Target, a winged helix-turn-helix domain-containing protein from Gammaproteobacteria: LTRHEFRLLQCLLAQPERVFSREQLLDAMGVAADAGYERSIDSHIKSVRAKLRVVAADAEPIQTHRGLGYRFSPGHSRCR

Starting minibinder, 81 residues: MSEEEKQALKTLRGLRAMIRRIKRARKKGGGSKKVERAARELLRAILIVAEGYLRELERKNLSEDLRREYRELIREVRELL

Here is the predicted structure of the unmutated complex.
Amino acid sequence: LTRHEFRLLQCLLAQPERVFSREQLLDAMGVAADAGYERSIDSHIKSVRAKLRVVAADAEPIQTHRGLGYRFSPGHSRCR
Amino acid sequence: MSEEEKQALKTLRGLRAMIRRIKRARKKGGGSKKVERAARELLRAILIVAEGYLRELERKNLSEDLRREYRELIREVRELL
Repeated sequence: LTRHEFRLLQCLLAQPERVFSREQLLDAMGVAADAGYERSIDSHIKSVRAKLRVVAADAEPIQTHRGLGYRFSPGHSRCR
Repeated sequence: MSEEEKQALKTLRGLRAMIRRIKRARKKGGGSKKVERAARELLRAILIVAEGYLRELERKNLSEDLRREYRELIREVRELL
């Protein structure tokens, strides 16, 4: 994981079940909240999800709330 | 229980759930380098979050029970790394 992806993961782990907007995640990562960096949040989430799938293939702990942001839910199972 | 203690407890439970998943995956993976690398990256993030909560609980002299649980979790994570 990159430095930014690692900080993103730490932020989500620290407050489970909280929905973080992209701006809130950028603030927690210490990165300026401009339009270019907001789009990179989605890419970082994708990378973090890939790592989580390696250890928890039956789980989907990072949840997307379209239009609102992202949430860490450690008990969430990947259901069909 | 204070709001800070409630949040610390919620986070503790989430970290424990993730540790259980990581341990299960390491067992199932049979020493796979990909699984080991992913597990260590996740455990390092867990460690930093847990240490942060323990430090805050100690600074504010909050719940000895939660502090003890966070210390045990931190010890376990360090042994797994």

The site was a largely hydrophobic surface formed by two target helices (F6, L9, Q10, L13 and A14 on one, K51, L52, V54 and V55 on the other), with strand residue F72 and loop residues such as P16, A56 and P74 alongside. The binder laid its first two helices across it. Every structure and effect below came from computational prediction of the interface, and none was measured. Each mutant was built on, and compared with, the best design so far, which I call the template.

The first mutant combined M18K and A45F. M18 had rested on target F72, and A45 on target F6 and L9. Predicted affinity fell sharply, and no reliable binding pose emerged. Either mutation could have been responsible, since one put a charge against an aromatic ring and the other put a ring where only a methyl had sat.

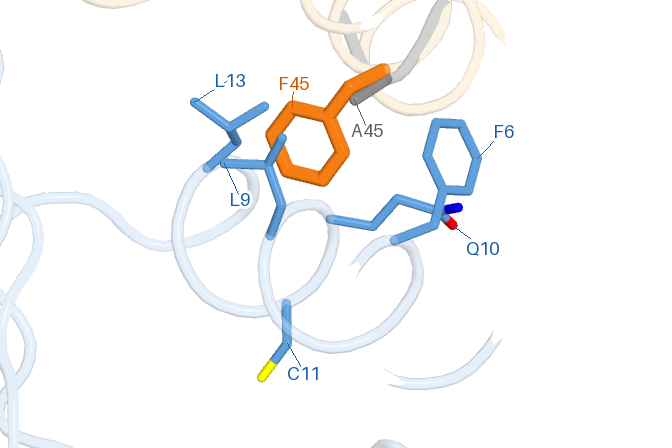
A45F overlaid on the template's pose near target F6, L9 and L13, with the old side chain gray, the new one orange and target residues blue. The close-ups each come from a single predicted structure, whose polar contacts are dashed; a bond that most other predictions lack is treated as absent in the text.

K10H and V35A changed a lysine that grazed target P16 and a valine that lay against target V54. The result was a steep fall in predicted affinity. H10 reached target P16 and E17, but A35 only skimmed V54 and V55, and binder L42 lost V55. Thinner packing along that target helix probably outweighed the gains.

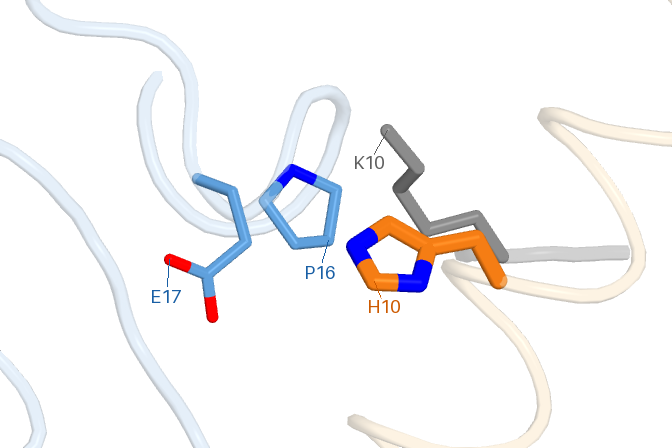
K10H beside target P16 and E17.

Next came T11L with A45W. T11 had hydrogen-bonded to the backbone of target A14 and touched A14 and P16, while A45 faced target F6 and L9. Predicted affinity dropped heavily, leaving no trustworthy pose. Leucine has no hydroxyl for that bond, and tryptophan was probably too large for the alanine's space.

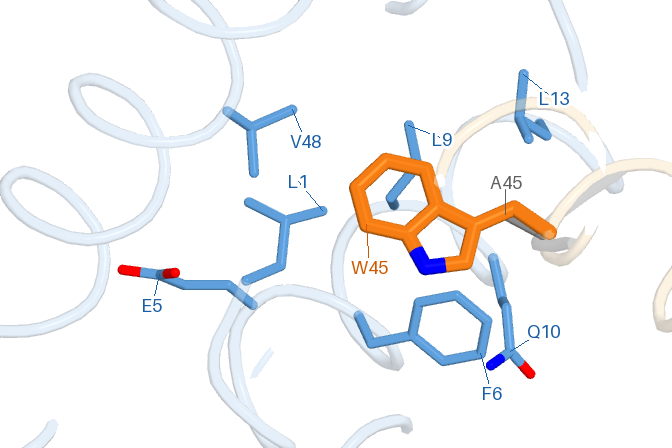
A45W overlaid on the template's pose among target F6, L9 and L13.

G14S and R44S replaced a glycine that barely reached target P74 and an arginine lying on target F6. Predicted affinity rose, and this mutant became the template. S14 packed against target P16 and P74, binder M18 picked up P74, and S44 kept the F6 contact. A small side chain may have filled a gap between the prolines, though neither mutation was tested alone.

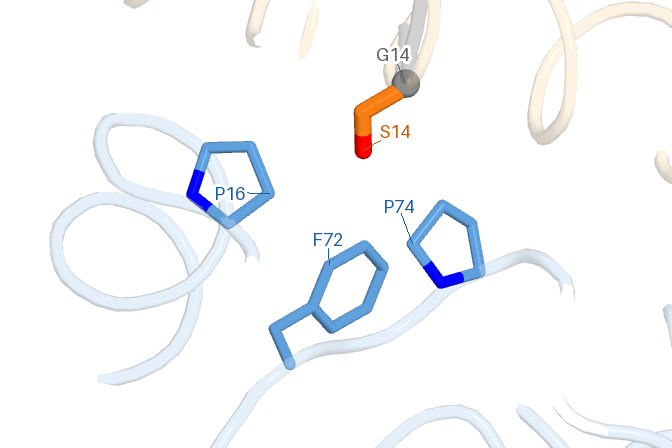
G14S with target P16, F72 and P74.

A25V was paired with R37F. A25 had touched target V55, and R37 had sat near the like charge of target K51. Predicted affinity fell a long way. F37 found no stable partner, and although V25 still met V55, binder I22 lost that contact and binder E41 lost its salt bridge to K51. The branched valine may have nudged the binder out of position.

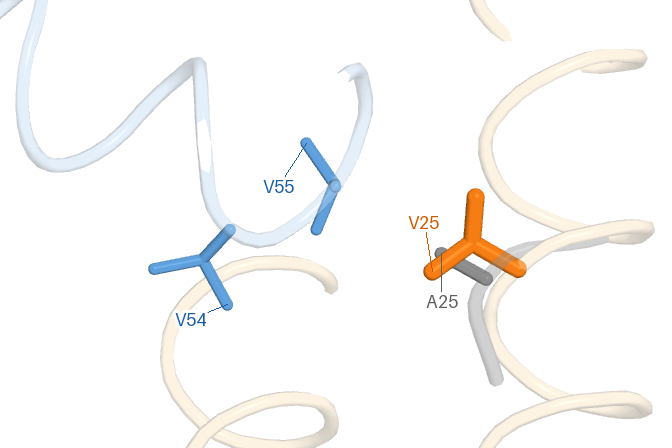
A25V next to target V54 and V55.

R21Q and Y53T altered two hydrogen-bonding residues. R21 had formed a salt bridge with target D58 and bonded to the P74 backbone, while Y53 lay on target A14 and bonded to its backbone. Predicted affinity went down. Q21 merely touched target A56, and T53 had no lasting contact, so both replacements were probably too short for the old interactions.

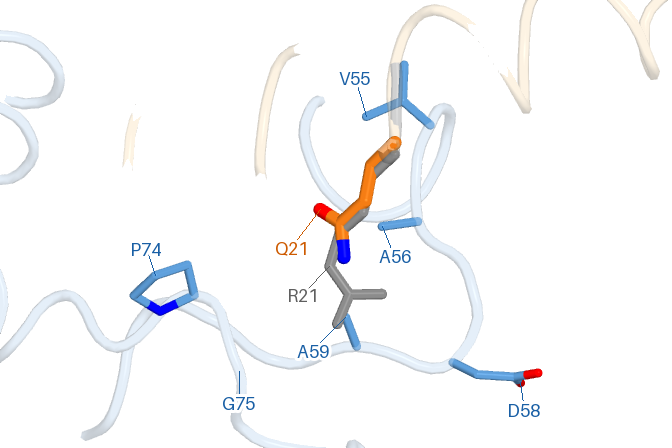
R21Q near target A56, D58 and P74.

In the L15M and A25V mutant, the original residues had contacted target L13 and V55, respectively. A fall in predicted affinity followed. M15 did not hold L13, binder V49 lost it too, and I22 again came off V55. Seeing that last loss in both A25V mutants suggested that valine crowded this spot.

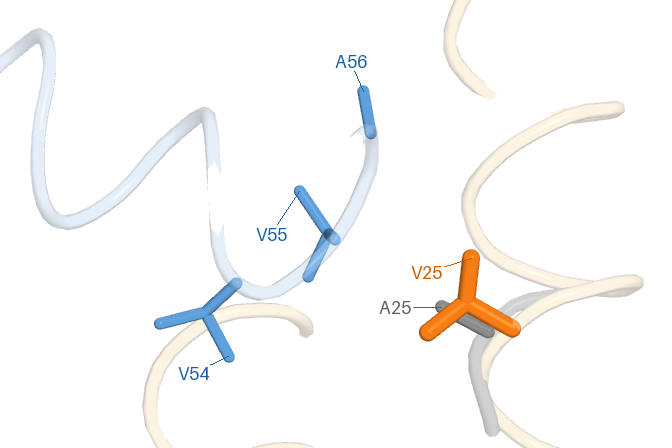
A25V with target V54, V55 and A56.

Q7N, S14A, A38E and S44V went in together. Q7 had brushed target residues A14 to P16, S14 sat on target P16 and P74, A38 on V54, and S44 on F6. Predicted affinity fell markedly. The new residues at 14 and 44 kept their partners and E38 added target K51, but N7 made no stable contact, T11 stopped packing on target A14, and E41 stopped packing on K51. These shifts did not clearly explain so large a fall.

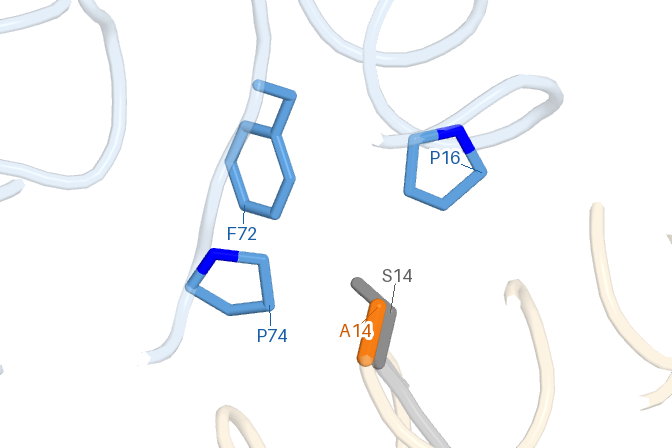
Binder S14A with target P16, F72 and P74.

Another mutant carried A17R, R21S, E41I and S44E. A17 had been just within reach of target P74, R21 held target D58 and the P74 backbone, E41 engaged target L1 and K51, and S44 touched F6. Predicted affinity plunged, and the complex could not be modelled with confidence. Removing both salt bridges while placing a carboxylate beside F6 was a plausible cause.

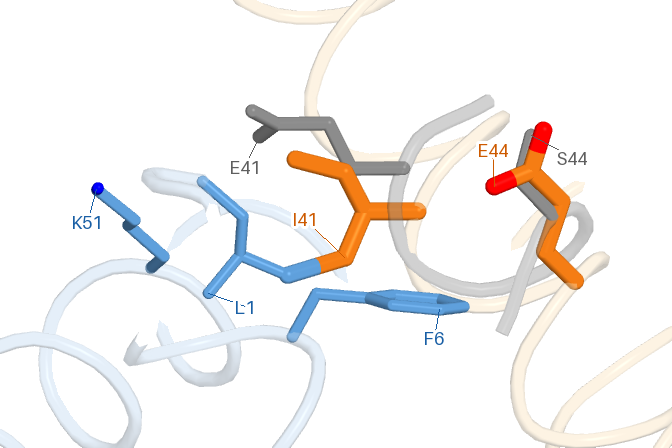
E41I and S44E near target L1, F6 and K51.

Q7S and T11L changed the glutamine at the fringe of target A14 to P16 and the threonine bonded to the A14 backbone. Here predicted affinity fell steeply. S7 had no stable partner, and L11 touched target P16 without the hydrogen bond. Binder L15 also lost target L13, and M18 lost P74, suggesting that the threonine had helped seat the whole first helix.

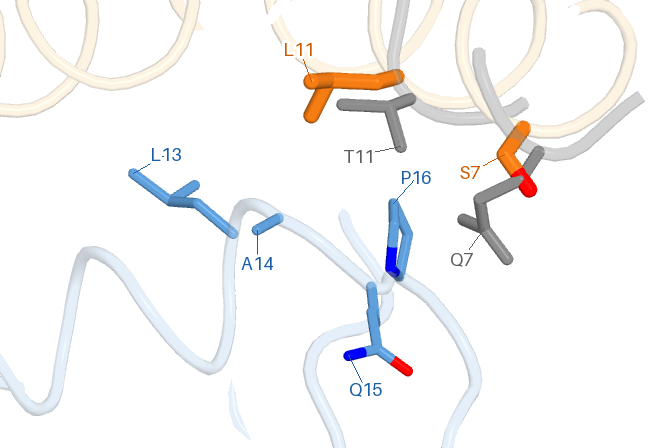
T11L and Q7S beside target L13, A14, Q15 and P16.

L15V, A25S, E41K and I48L spanned both helices. L15 had met target L13, A25 target V55, E41 target L1 and K51, and I48 target F6 and Q10. The mutant showed a large fall in predicted affinity and had no dependable pose. Turning the K51 salt bridge into a likely repulsion was one suspect, but three packing residues changed as well.

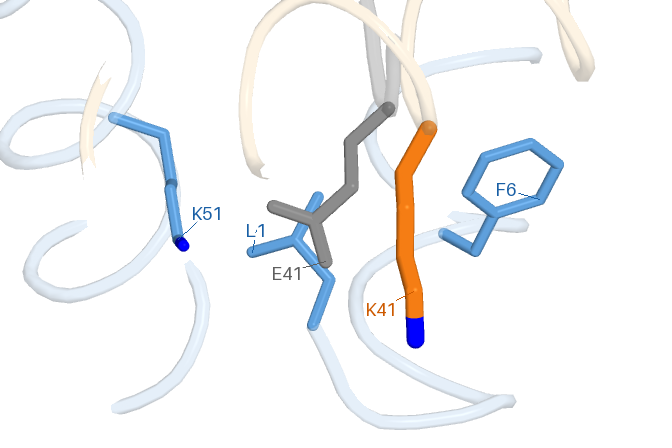
E41K overlaid on the template's pose near target L1, F6 and K51.

Then came Q7E, A17R, R21Y and L42I. Q7 and A17 had only marginal contacts, R21 bound target D58 and the P74 backbone, and L42 lay on target L52 and V55. Predicted affinity rose, making this the new template. Y21 gave up the salt bridge but kept the backbone bond and packed on target A56, A59 and P74. R17 lay along target P74 and G75, I42 kept the leucine's partners, and E7 had no consistent contact. Broader coverage of the loops probably helped, though the credit could not be divided.

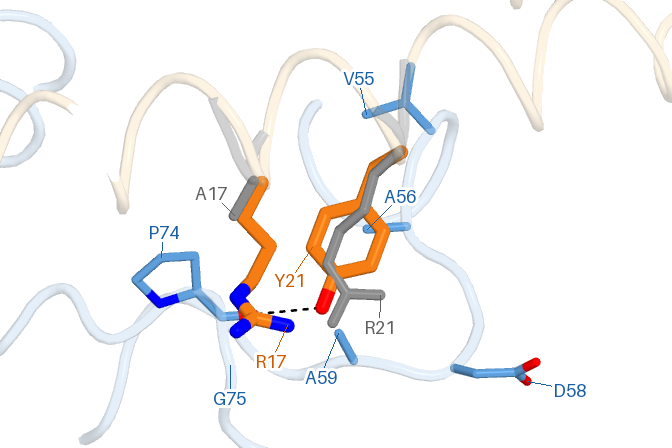
R21Y and A17R among target A56, D58, A59, P74 and G75.

A38S and Y53R replaced an alanine now touching target K51 and V54 and the tyrosine on target A14. Predicted affinity stayed about level, so the template was kept. S38 retained V54, and R53 still bonded to the A14 backbone without packing there. Unlike threonine, arginine apparently had the reach to stand in for tyrosine.

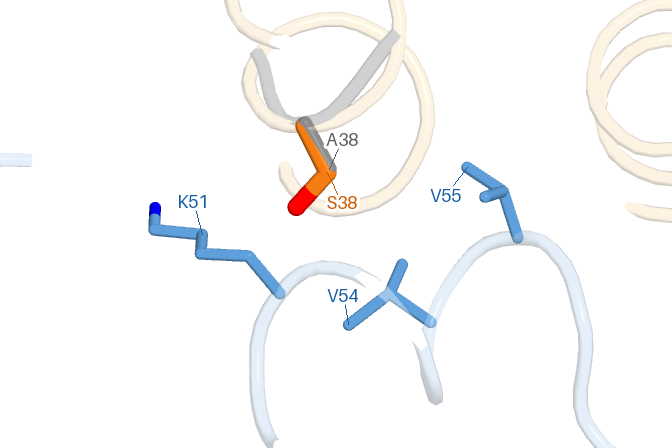
A38S with target K51, V54 and V55.

A38S was also tried with E41F. The alanine had faced target K51 and V54, and the glutamate had a salt bridge to K51, plus packing and a backbone hydrogen bond with target L1. Predicted affinity climbed, and the pair was carried into the template. S38 kept both partners, while F41 spread over target L1, E5, F6 and L9. That broad ring contact probably more than repaid the lost polar bonds. A38S had brought no gain in the previous mutant, which pointed toward E41F without isolating it.

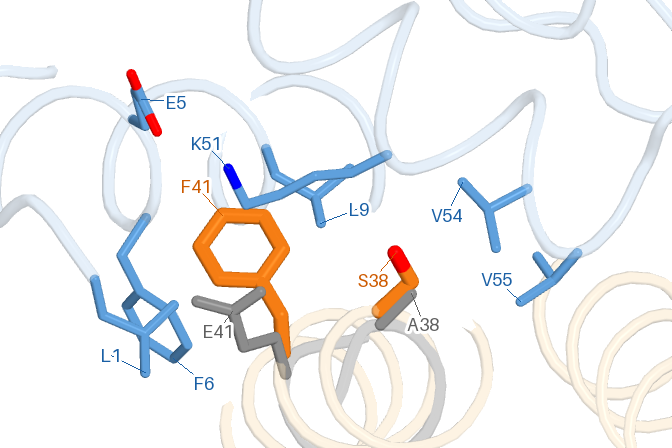
E41F and A38S with target L1, E5, F6, L9, K51 and V54.

I22Q and V49R changed the residue on target V55 and the one nestled among target Q10, L13 and A14. Predicted affinity fell drastically, with no credible pose. Both mutations put polar groups into largely nonpolar contacts, where shedding water would likely be costly.

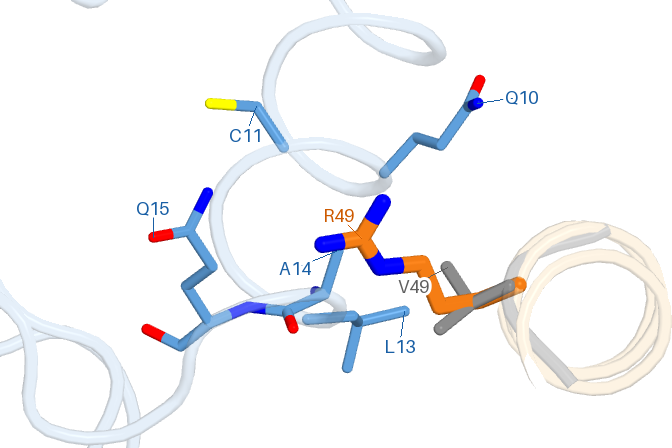
V49R overlaid on the template's pose near target Q10, L13 and A14.

K10F and I42S involved a lysine at the edge of target P16 and an isoleucine against target L52 and V55. Again predicted affinity fell sharply, and the binder could not be placed reliably. Serine probably left a hollow where leucine and isoleucine had both fitted, though K10F may have contributed.

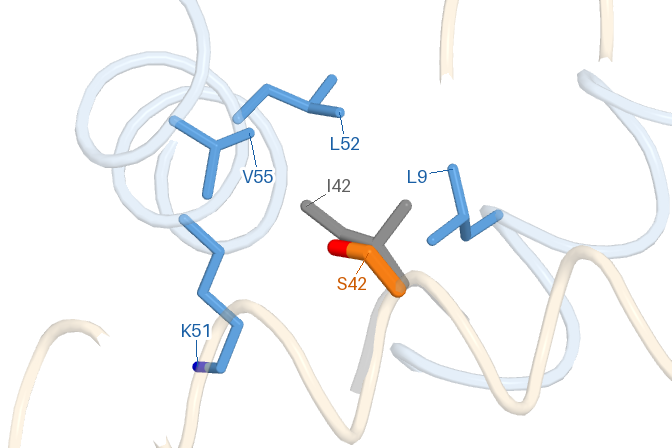
I42S overlaid on the template's pose near target L9, L52 and V55.

Y21I was combined with A45M. Y21 had covered target A56 and A59 and bonded to the P74 backbone, and A45 sat on target F6 and L9. The pair brought a severe fall in predicted affinity and no convincing pose. Isoleucine could not make the tyrosine's bond, and methionine, like the aromatics tried at 45, may have been too big.

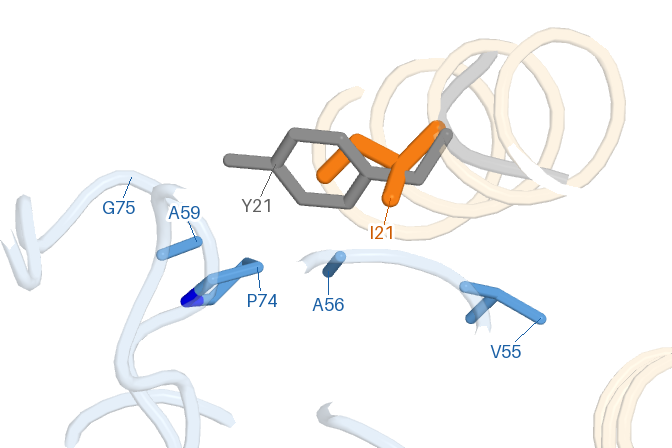
Y21I overlaid on the template's pose near target A56, A59 and P74.

M18I, Y21L, K34S and Y53F were made together. M18 had touched target F72 and P74, K34 lay on target V54, and the tyrosines bonded to the backbones of target P74 and A14. Predicted affinity fell substantially. I18 kept its partners, but L21 touched only target A56, S34 scarcely reached V54, and F53 packed on A14 with no bond. Losing both hydroxyls was a likely part of the cost.

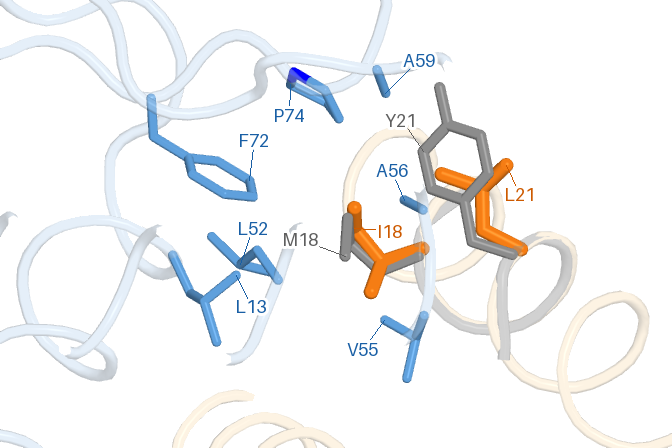
Y21L and M18I near target A56, A59, F72 and P74.

The best design overall was the template carrying Q7E, G14S, A17R, R21Y, A38S, E41F, L42I and R44S. Its interface was confidently modelled, and its predicted affinity was far above the starting design's.

Final sequence: MSEEEKEALKTLRSLRRMIRYIKRARKKGGGSKKVERSARFILSAILIVAEGYLRELERKNLSEDLRREYRELIREVRELL

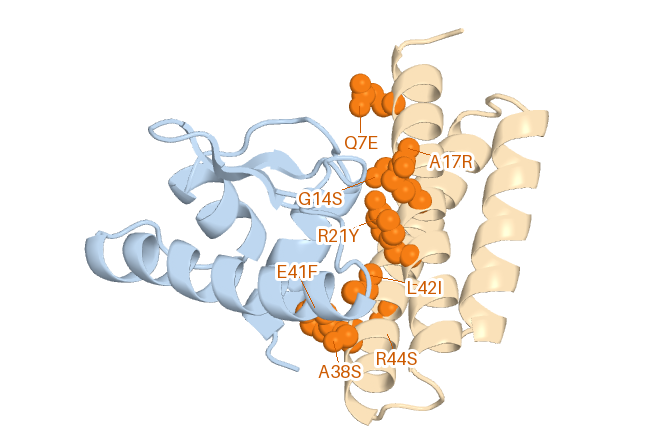
The final complex, with the target pale blue, the binder pale orange and side chains that differ from the start as orange spheres.

Since mutations always came in groups, the preferences at single positions remained inferences. The predictions favored a hydrophobic core, with binder L15 and V49 on target L13, M18 on F72, I48 on F6, and I22, V35 and I42 along target L52, V54 and V55. They also favored phenylalanine at 41 over target L1, F6 and L9, and alanine at 25 and 45. At the rim, the preferred residues offered hydrogen bonds to the target backbone: T11 and Y53 (or arginine) to A14, and Y21 to P74. Serine at 14 and arginine at 17 suited the target's proline-bearing loops.

The things to avoid, by these predictions, were bulk at 25 or 45, polar or charged residues in the core, shorter side chains at 35 or 42, and replacements that removed those backbone bonds. The salt bridges to target K51 and D58 appeared dispensable when an aromatic ring supplied broad packing in their place.